The starting design was a 66-residue helical minibinder that lay against its target, the hydrogen uptake protein Peptidase A31, mainly through helix 1, with support from helix 3. These structures and outcomes were computed by modelling and have not been tested experimentally.

Target sequence: MKITVLGIGNILLKDEGVGVRVVEHLKKYNLPKEVELIDGGTATASLFPIFTETDHLIVIDAVKGKMSPGTIYQLGLNDLMPTKKASISLHDLGLLEALDMAKKIGKSPRSVVIFGIEPKEIDWGMELTPEINQKLPEIIRLVTEKIEEFLNS

Starting binder sequence: SRREYIRALANAYEMAKYALRYEGISAEEAREILRDSLAFVQERFGEDDPPVIREVLEAFRRLVEQ

Predicted structure:
């Protein structure tokens, strides 16, 4: 069993880097050996080989879902498609392309869970806003709880 | 647009980071890739933003020193 925790985002654009920052913090944890932490940055097209070898994929990314900043979404791939009523989109189409390619060759992960974080500010800057930074413990708890859920399933 | 330009600069940083961490190149080689990528982005977009470029280079310098 292989559980991949993938942080996505651009750390030079404030809260857009939240996924990468969560993975950076998780490296300090004593996680089970089944867990692989990946800083995917914005190079999501390069992630295709990883998806073909992963049983459970956990993605952390900034997601604009029109809720208050700091809102944490738990999403599946189907929730990322545009709708007239609730448009939730990843800003990085390369992830979806890589997952689609893995699916086409019959090697997609058994499950994909996306923790989307509503940003406060996306603009040039090397630090999370204080509001999003304060959410890191909760995001980490949700991720670690999901890891344990997969290990016990 | 300026948002696209800024994102392209940030992506150049991330590509150099990926190369340094996963492709087994030296820090000097990764810096050269970054500088070349930044110059390409500036020329492609027809924009020059020296403070932002300096911040990208400084961020990469810190990354290498970890």
């Amino acid at each position: 069993m292989k559980i991949t925790v993938l942080g996505i985002g651009n750390i030079l654009l404030k809260d857009e880097g939240v996924g990468v920052r969560v993975v950076e913090h998780l490296k300090k944890y004593n996680l089970p050996k089944e867990v692989e932490l990946i800083d995917g940055g914005t190079a999501t097209a390069s992630l295709f080989p990883i998806f073909t070898e992963t049983d459970h994929l956990i993605v952390i990314d900034a997601v604009k879902g029109k809720m208050s900043p700091g809102t944490i979404y738990q999403l599946g791939l189907n929730d990322l498609m545009p709708t007239k009523k609730a448009s939730i989109s990843l800003h990085d189409l390369g992830l979806l392309e890589a997952l689609d390619m893995a699916k086409k060759i019959g090697k997609s992960p058994r499950s994909v869970v996306i923790f989307g974080i509503e940003p406060k500010e996306i603009d040039w800057g090397m630090e999370l806003t204080p509001e999003i930074n304060q959410k890191l413990p909760e995001i980490i708890r949700l991720v670690t709880e999901k890891i344990e859920e997969f290990l016990n399933s | 647009s300026r948002r696209e330009y800024i994102r392209a600069l940030a992506n150049a940083y991330e590509m150099a980071k990926y190369a340094l961490r996963y492709e087994g190149i030296s820090a000097e080689e990764a810096r050269e890739i970054l500088r070349d990528s930044l110059a390409f982005v500036q020329e492609r977009f027809g924009e020059d933003d020296p403070p932002v470029i300096r911040e990208v280079l400084e961020a990469f310098r810190r990354l290498v020193e970890q």

Along binder helix 1, Ala10 and Tyr13 covered the target's Ile11–Leu12 loop, Glu14 rested on target Thr42, and Tyr18 met target Ser46. Binder Arg7 formed a salt bridge with target Glu16, as binder Lys17 and Arg21 did with target Asp39. Binder Ile6, Val52, Glu55 and Val56 gathered around target Trp124.

The first mutant combined R21Q, Y22F, V52F and E55Q, and predicted binding was improved. Binder Gln21 gave up the bridge to target Asp39 but removed a positive charge near target Lys27. Binder Phe52 offered target Trp124 a larger nonpolar surface, while Gln55 kept the hydrogen bond to it and also reached target Met126. Binder Arg2 gained a salt bridge with target Asp123. No single change could be credited, and all four were carried forward.

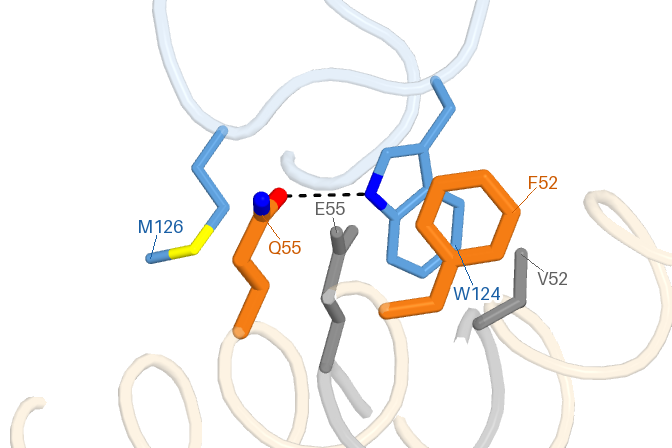
E55Q and V52F are shown beside target Trp124 and Met126, with old side chains gray, new ones orange and target residues blue. In every panel, a dashed line is a polar contact in that particular model; the text goes by what most predictions agree on, which may be fewer bonds.

With I6T, A10N, E14Q and F22Y, the next mutant ranked far worse and could not be placed reliably on the target. Binder Ile6 had contacted target Leu13 and Trp124, and Ala10 target Leu12 and Leu13, so polar replacements probably suited this hydrophobic patch poorly.

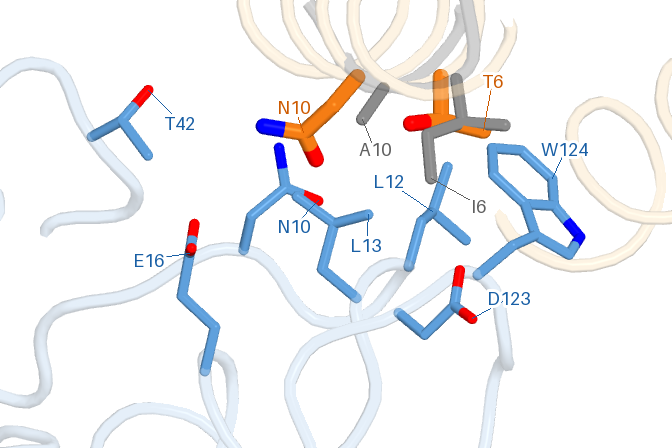
A10N and I6T are overlaid on the earlier pose near target Leu12, Leu13 and Trp124.

N11D, R54S and L57F together came out ahead in the prediction and were kept. Binder position 11 only grazed target Asn10 before and after, and positions 54 and 57 had no persistent target contact. Binder Phe22 settled against target Leu47, but the contacts did not reveal how the changes helped.

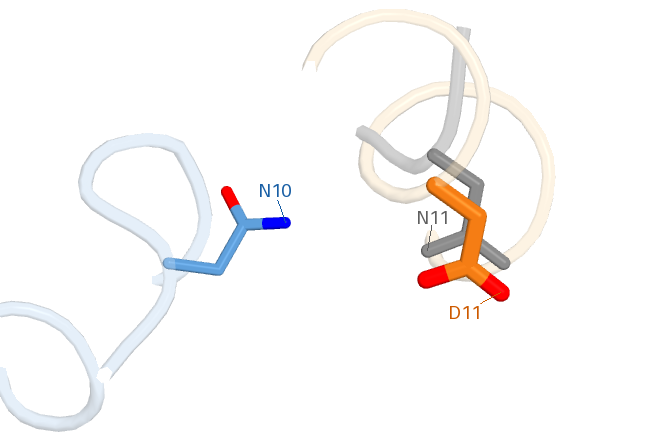
N11D is shown next to target Asn10.

A mutant carrying I6E, Y13K, E14D and E58K was computed to be strongly unfavorable, with no dependable binding mode. Charges replaced binder Ile6 and Tyr13, which had covered hydrophobic target side chains. The shorter Asp14 may also have been unable to reach the backbone of target Thr42, to which Glu14 had hydrogen-bonded.

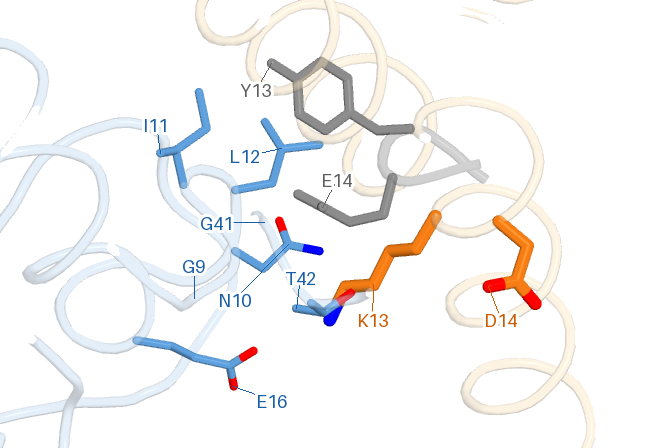
E14D and Y13K are overlaid on the earlier pose near target Ile11, Leu12 and Thr42.

Predicted binding was sharply reduced by Y13E, F22H, E58Y and Q66M, and the binder's position became uncertain. Binder Tyr13 had lain over target Ile11 and Leu12, and Phe22 against target Leu47. More polar side chains plausibly made poorer partners for both surfaces.

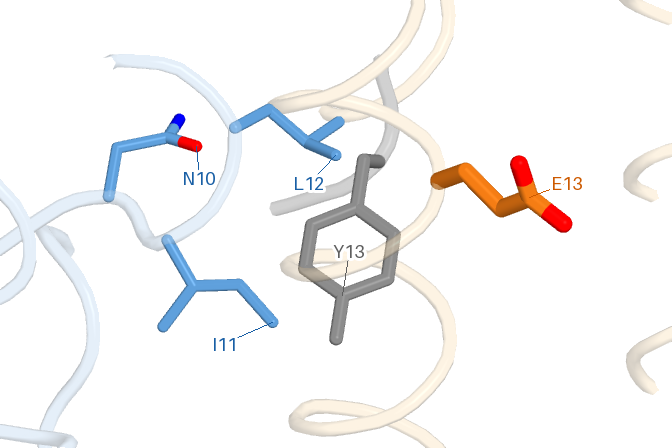
Y13E is overlaid on the earlier pose beside target Asn10, Ile11 and Leu12.

The isoleucine changes A10I, Y13I and Q21I came out far behind in the prediction, leaving no trustworthy pose. Binder Ala10 had sat close enough for a backbone hydrogen bond to target Asn10, so a branched side chain may have crowded that spot. Binder Ile13 also lacked tyrosine's flat ring.

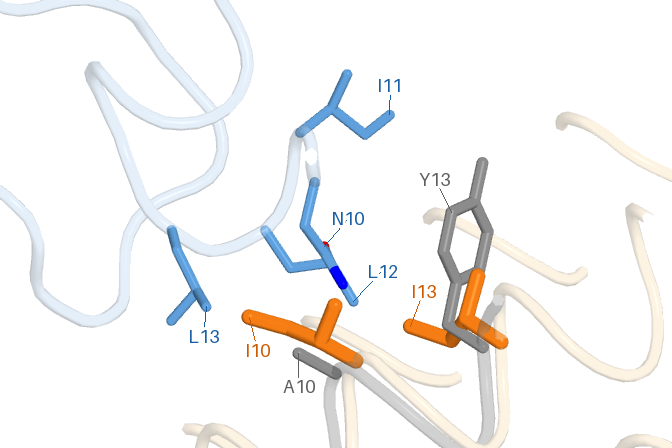
A10I and Y13I are overlaid on the earlier pose against target Asn10, Ile11, Leu12 and Leu13.

The R2S, R7E, Y13G and F22W mutant ranked much worse and found no convincing placement. It removed the binder arginines that had paired with target Asp123 and Glu16, along with the ring covering target Ile11 and Leu12. These losses obscured whether binder Trp22 could fit beside target Leu47.

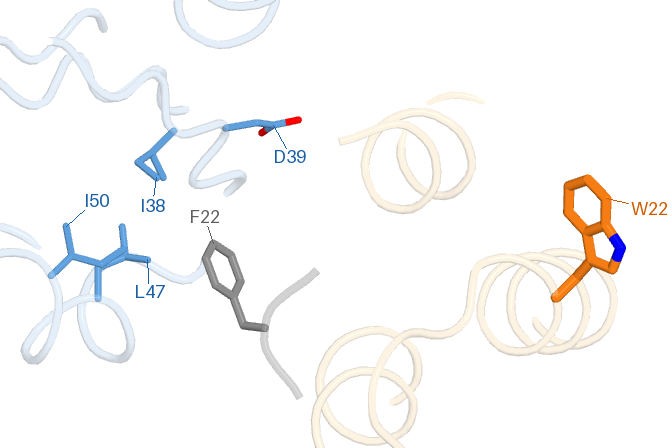
F22W is overlaid on the earlier pose near target Ile38, Asp39, Leu47 and Ile50.

Y13W, Y18H, F22V and F52V reduced predicted binding. Binder Trp13 preserved the contacts with target Ile11 and Leu12, but His18 only skimmed target Ala43 and Ser46, and Val22 lost target Leu47. Binder Val52 still met target Trp124, although Leu9 no longer did, and the Arg2 salt bridge disappeared. Smaller side chains probably left the interface edges less well filled.

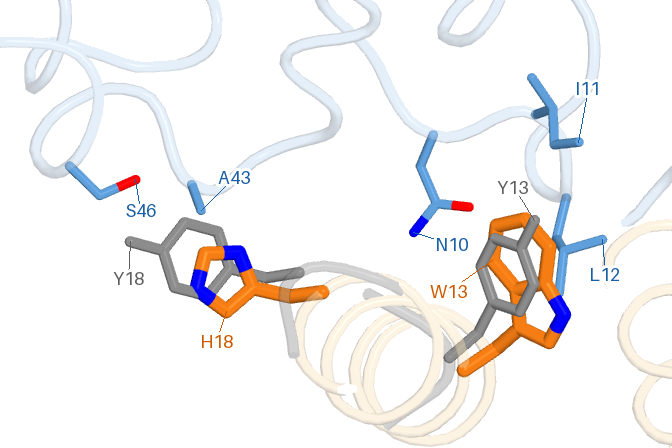
Y13W and Y18H are shown with target Ile11, Leu12, Ala43 and Ser46.

For I6M, E14L, Q21M and V56S, the computed outcome was highly unfavorable and the docking unreliable. A leucine side chain at binder position 14 could not supply glutamate's hydrogen bond to target Thr42. Changing binder Ile6 and Val56 may also have loosened the packing around target Trp124.

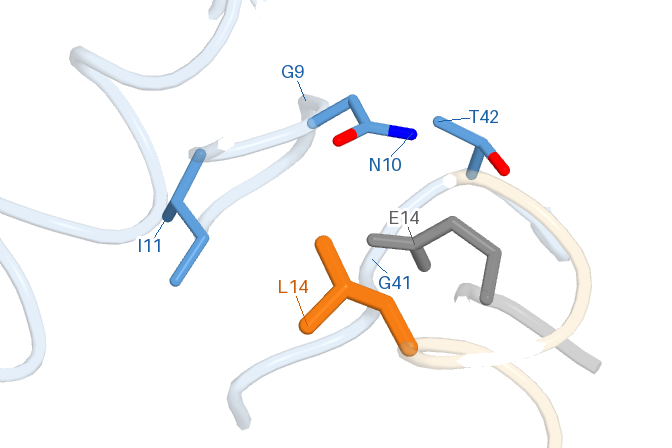
E14L is overlaid on the earlier pose near target Asn10, Gly41 and Thr42.

R7K, L9F, F52L and Q66E ranked far worse than the best design so far. Although still positive, binder Lys7 held neither of arginine's contacts, with target Glu16 and Leu13, suggesting that reach and shape mattered as well as charge. Binder Phe9 and Leu52 remained against target Trp124, while Glu66 brought a negative charge near target Glu24.

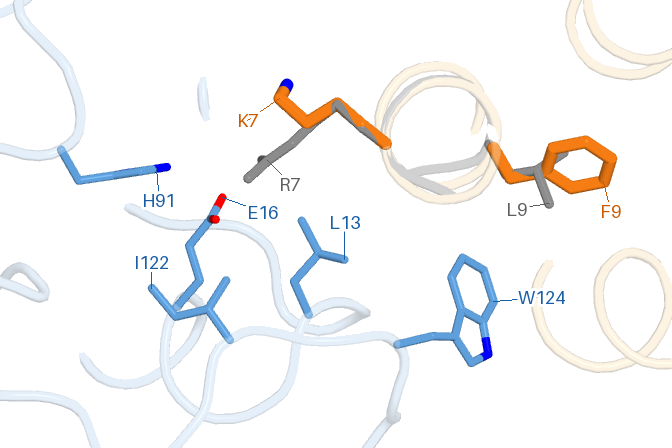
R7K and L9F are shown with target Leu13, Glu16 and Trp124.

Combining R2L, I6V, E14Q and K17R greatly reduced predicted binding and left the pose in doubt. Binder Leu2 could not form a salt bridge with target Asp123, and Val6 offered less bulk to target Leu13 and Trp124. Binder Gln14 and Arg17 resembled their predecessors, but may have matched target Thr42 and Asp39 less well.

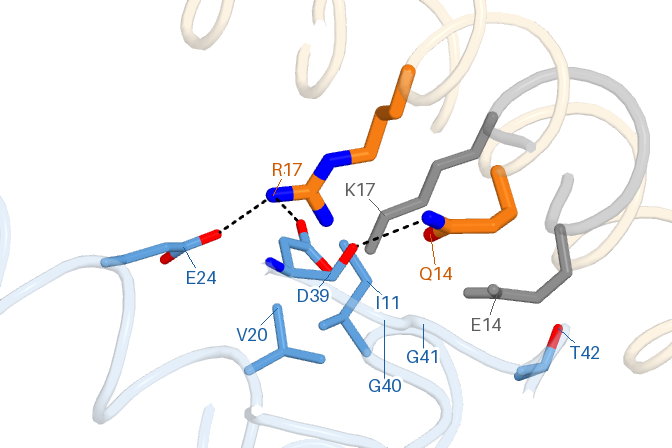
E14Q and K17R are shown near target Asp39, Gly41 and Thr42.

A mutant with S1P, D11N and K17L fell well behind in the prediction, without a credible placement. Binder positions 1 and 11 had made little or no target contact, whereas Lys17 had paired with target Asp39. Losing that salt bridge was the likeliest cause, though it was not tested alone.

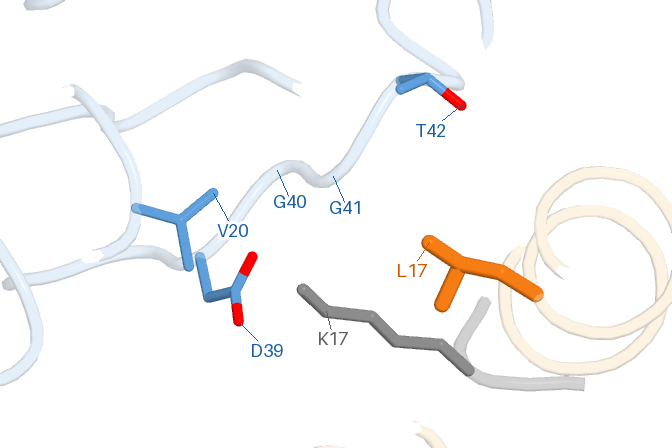
K17L is shown near target Val20 and Asp39.

R7V, E14R, F52L and V56T were computed to be very unfavorable, and no reliable complex emerged. Binder Val7 could not pair with target Glu16, and Arg14 put a long cation where glutamate had fitted against target Asn10, Gly41 and Thr42. The two helix 3 changes altered the hydrophobic surface facing target Trp124.

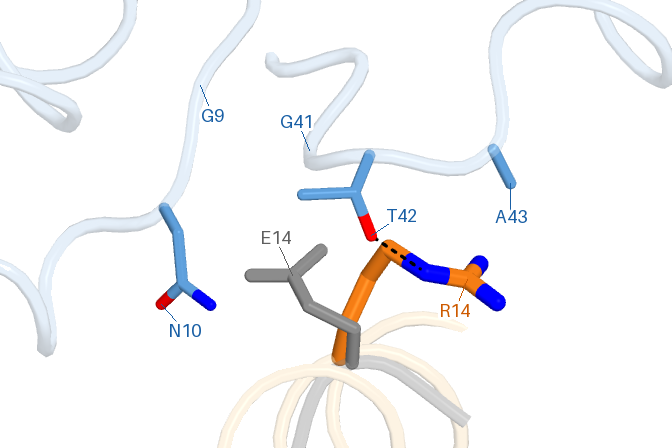
E14R is shown beside target Asn10, Gly41 and Thr42.

The mutant bearing R7E, Y13H, E14R and F52M ranked much worse and adopted a shifted pose. Binder Glu7 now lay near the like-charged target Glu16, His13 retained only target Ile11, and Arg14 moved from target Thr42 to Asp39. Binder Met52 stayed on target Trp124. New salt bridges, from binder Arg3 to target Glu16 and binder Lys17 to target Glu24, apparently did not compensate.

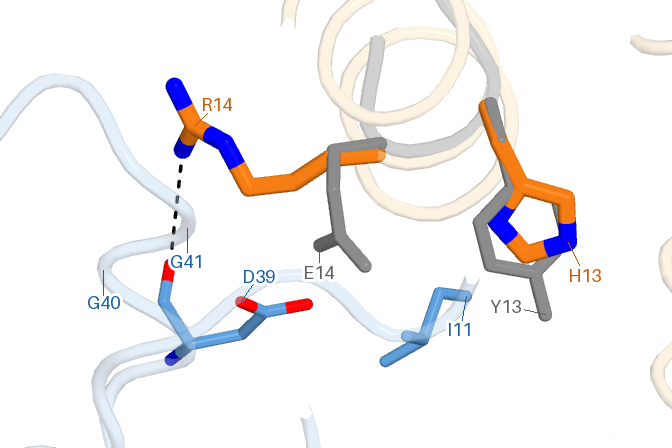
E14R and Y13H are shown near target Ile11, Asp39 and Gly41, with the old binder overlaid on the new pose.

With I6L, A10D and Q66R, predicted binding was again greatly reduced. Binder Leu6 kept target Trp124 but lost Leu13. Binder Asp10 hydrogen-bonded to target Thr42, yet gave up alanine's contact with target Leu13 and its backbone bond to target Asn10. Binder Arg66 paired with target Glu24, but the Arg2 and Arg7 salt bridges vanished, suggesting that the start of helix 1 was less well seated.

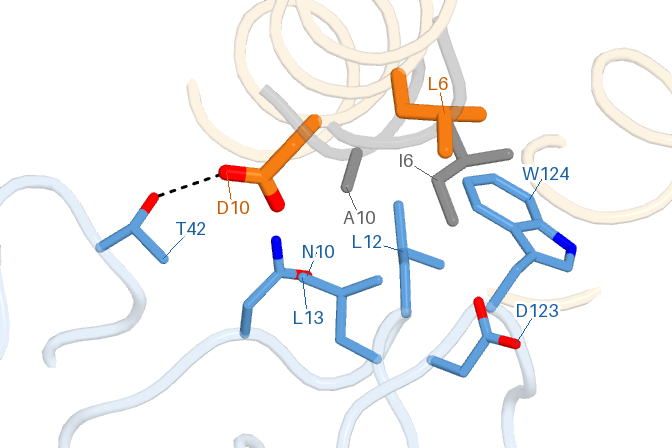
A10D and I6L are shown with target Asn10, Leu13, Thr42 and Trp124.

M15E, Y18F, R31E and F40E came out ahead in the prediction and were carried forward. Binder Phe18 lay against target Ala43 and Ser46 as tyrosine had, so the hydroxyl appeared dispensable. The three new glutamates made the binder more negative without forming lasting target contacts, and the interface did not explain the gain.

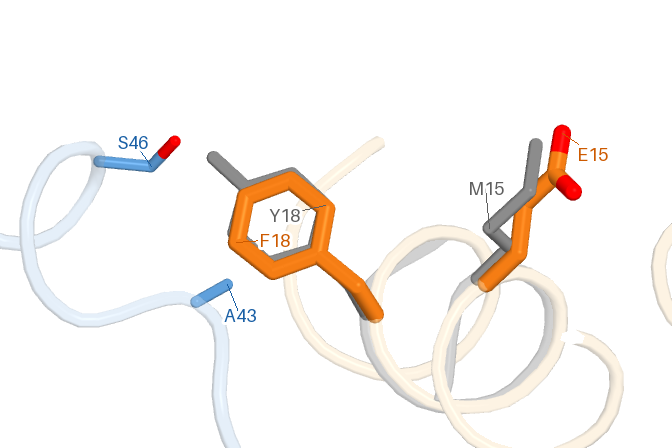
Y18F and M15E are shown with target Ala43 and Ser46.

R7N, Y13L, Q21T and V56Y ranked far below the best design so far, with the binding mode unresolved. Binder Asn7 lacked the charge and length that had linked arginine to target Glu16, and Leu13 removed the ring from target Ile11 and Leu12. Binder Tyr56 may have been too bulky beside target Trp124.

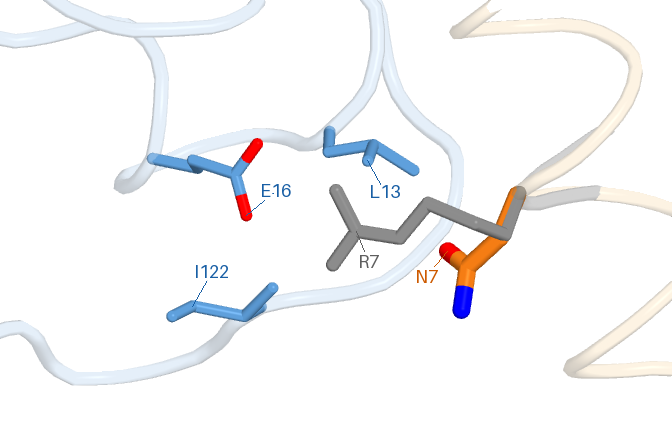
R7N is overlaid on the earlier pose near target Leu13, Glu16 and Ile122.

The best design overall carried R21Q, Y22F, V52F and E55Q, then N11D, R54S and L57F, and finally M15E, Y18F, R31E and F40E. It ranked far better than the starting design, and its interface was predicted with confidence.

Final binder sequence: SRREYIRALADAYEEAKFALQFEGISAEEAEEILRDSLAEVQERFGEDDPPFISQVFEAFRRLVEQ

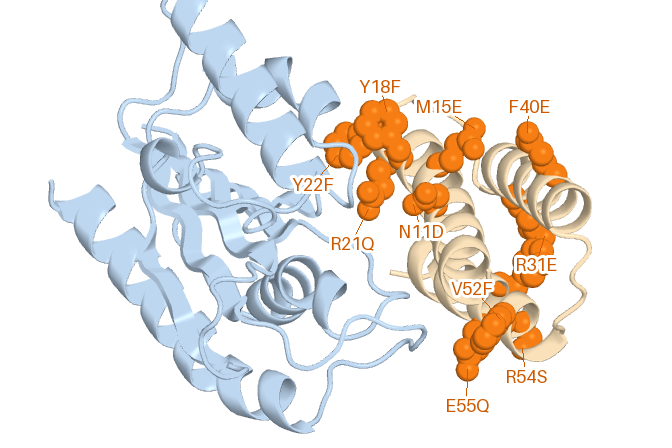
The whole final complex is shown with the target pale blue, the binder pale orange and side chains that differ from the start as orange spheres.

Because changes always came in groups, preferences at individual positions remained inferences. On the target's Asn10–Leu13 loop, the predictions favored isoleucine at binder position 6, a small alanine at 10 and an aromatic ring, preferably tyrosine, at 13. They favored binder Glu14 hydrogen-bonded to the target Thr42 backbone, and salt bridges from binder Arg2, Arg7 and Lys17 to target Asp123, Glu16 and Asp39, respectively.

Target Trp124 was best served by the binder's hydrophobic Ile6, Leu9, Phe52 and Val56, with a hydrogen bond from Gln55, while binder Gln55 and Glu58 covered target Met126. Phenylalanines at binder positions 18 and 22 suited target Ala43, Ser46 and Leu47. The predictions argued against polar or charged groups on the hydrophobic patches, extra bulk at binder position 10, acidic side chains near target Glu16 or Glu24, and even conservative replacements of binder Ile6, Arg7, Glu14 or Lys17.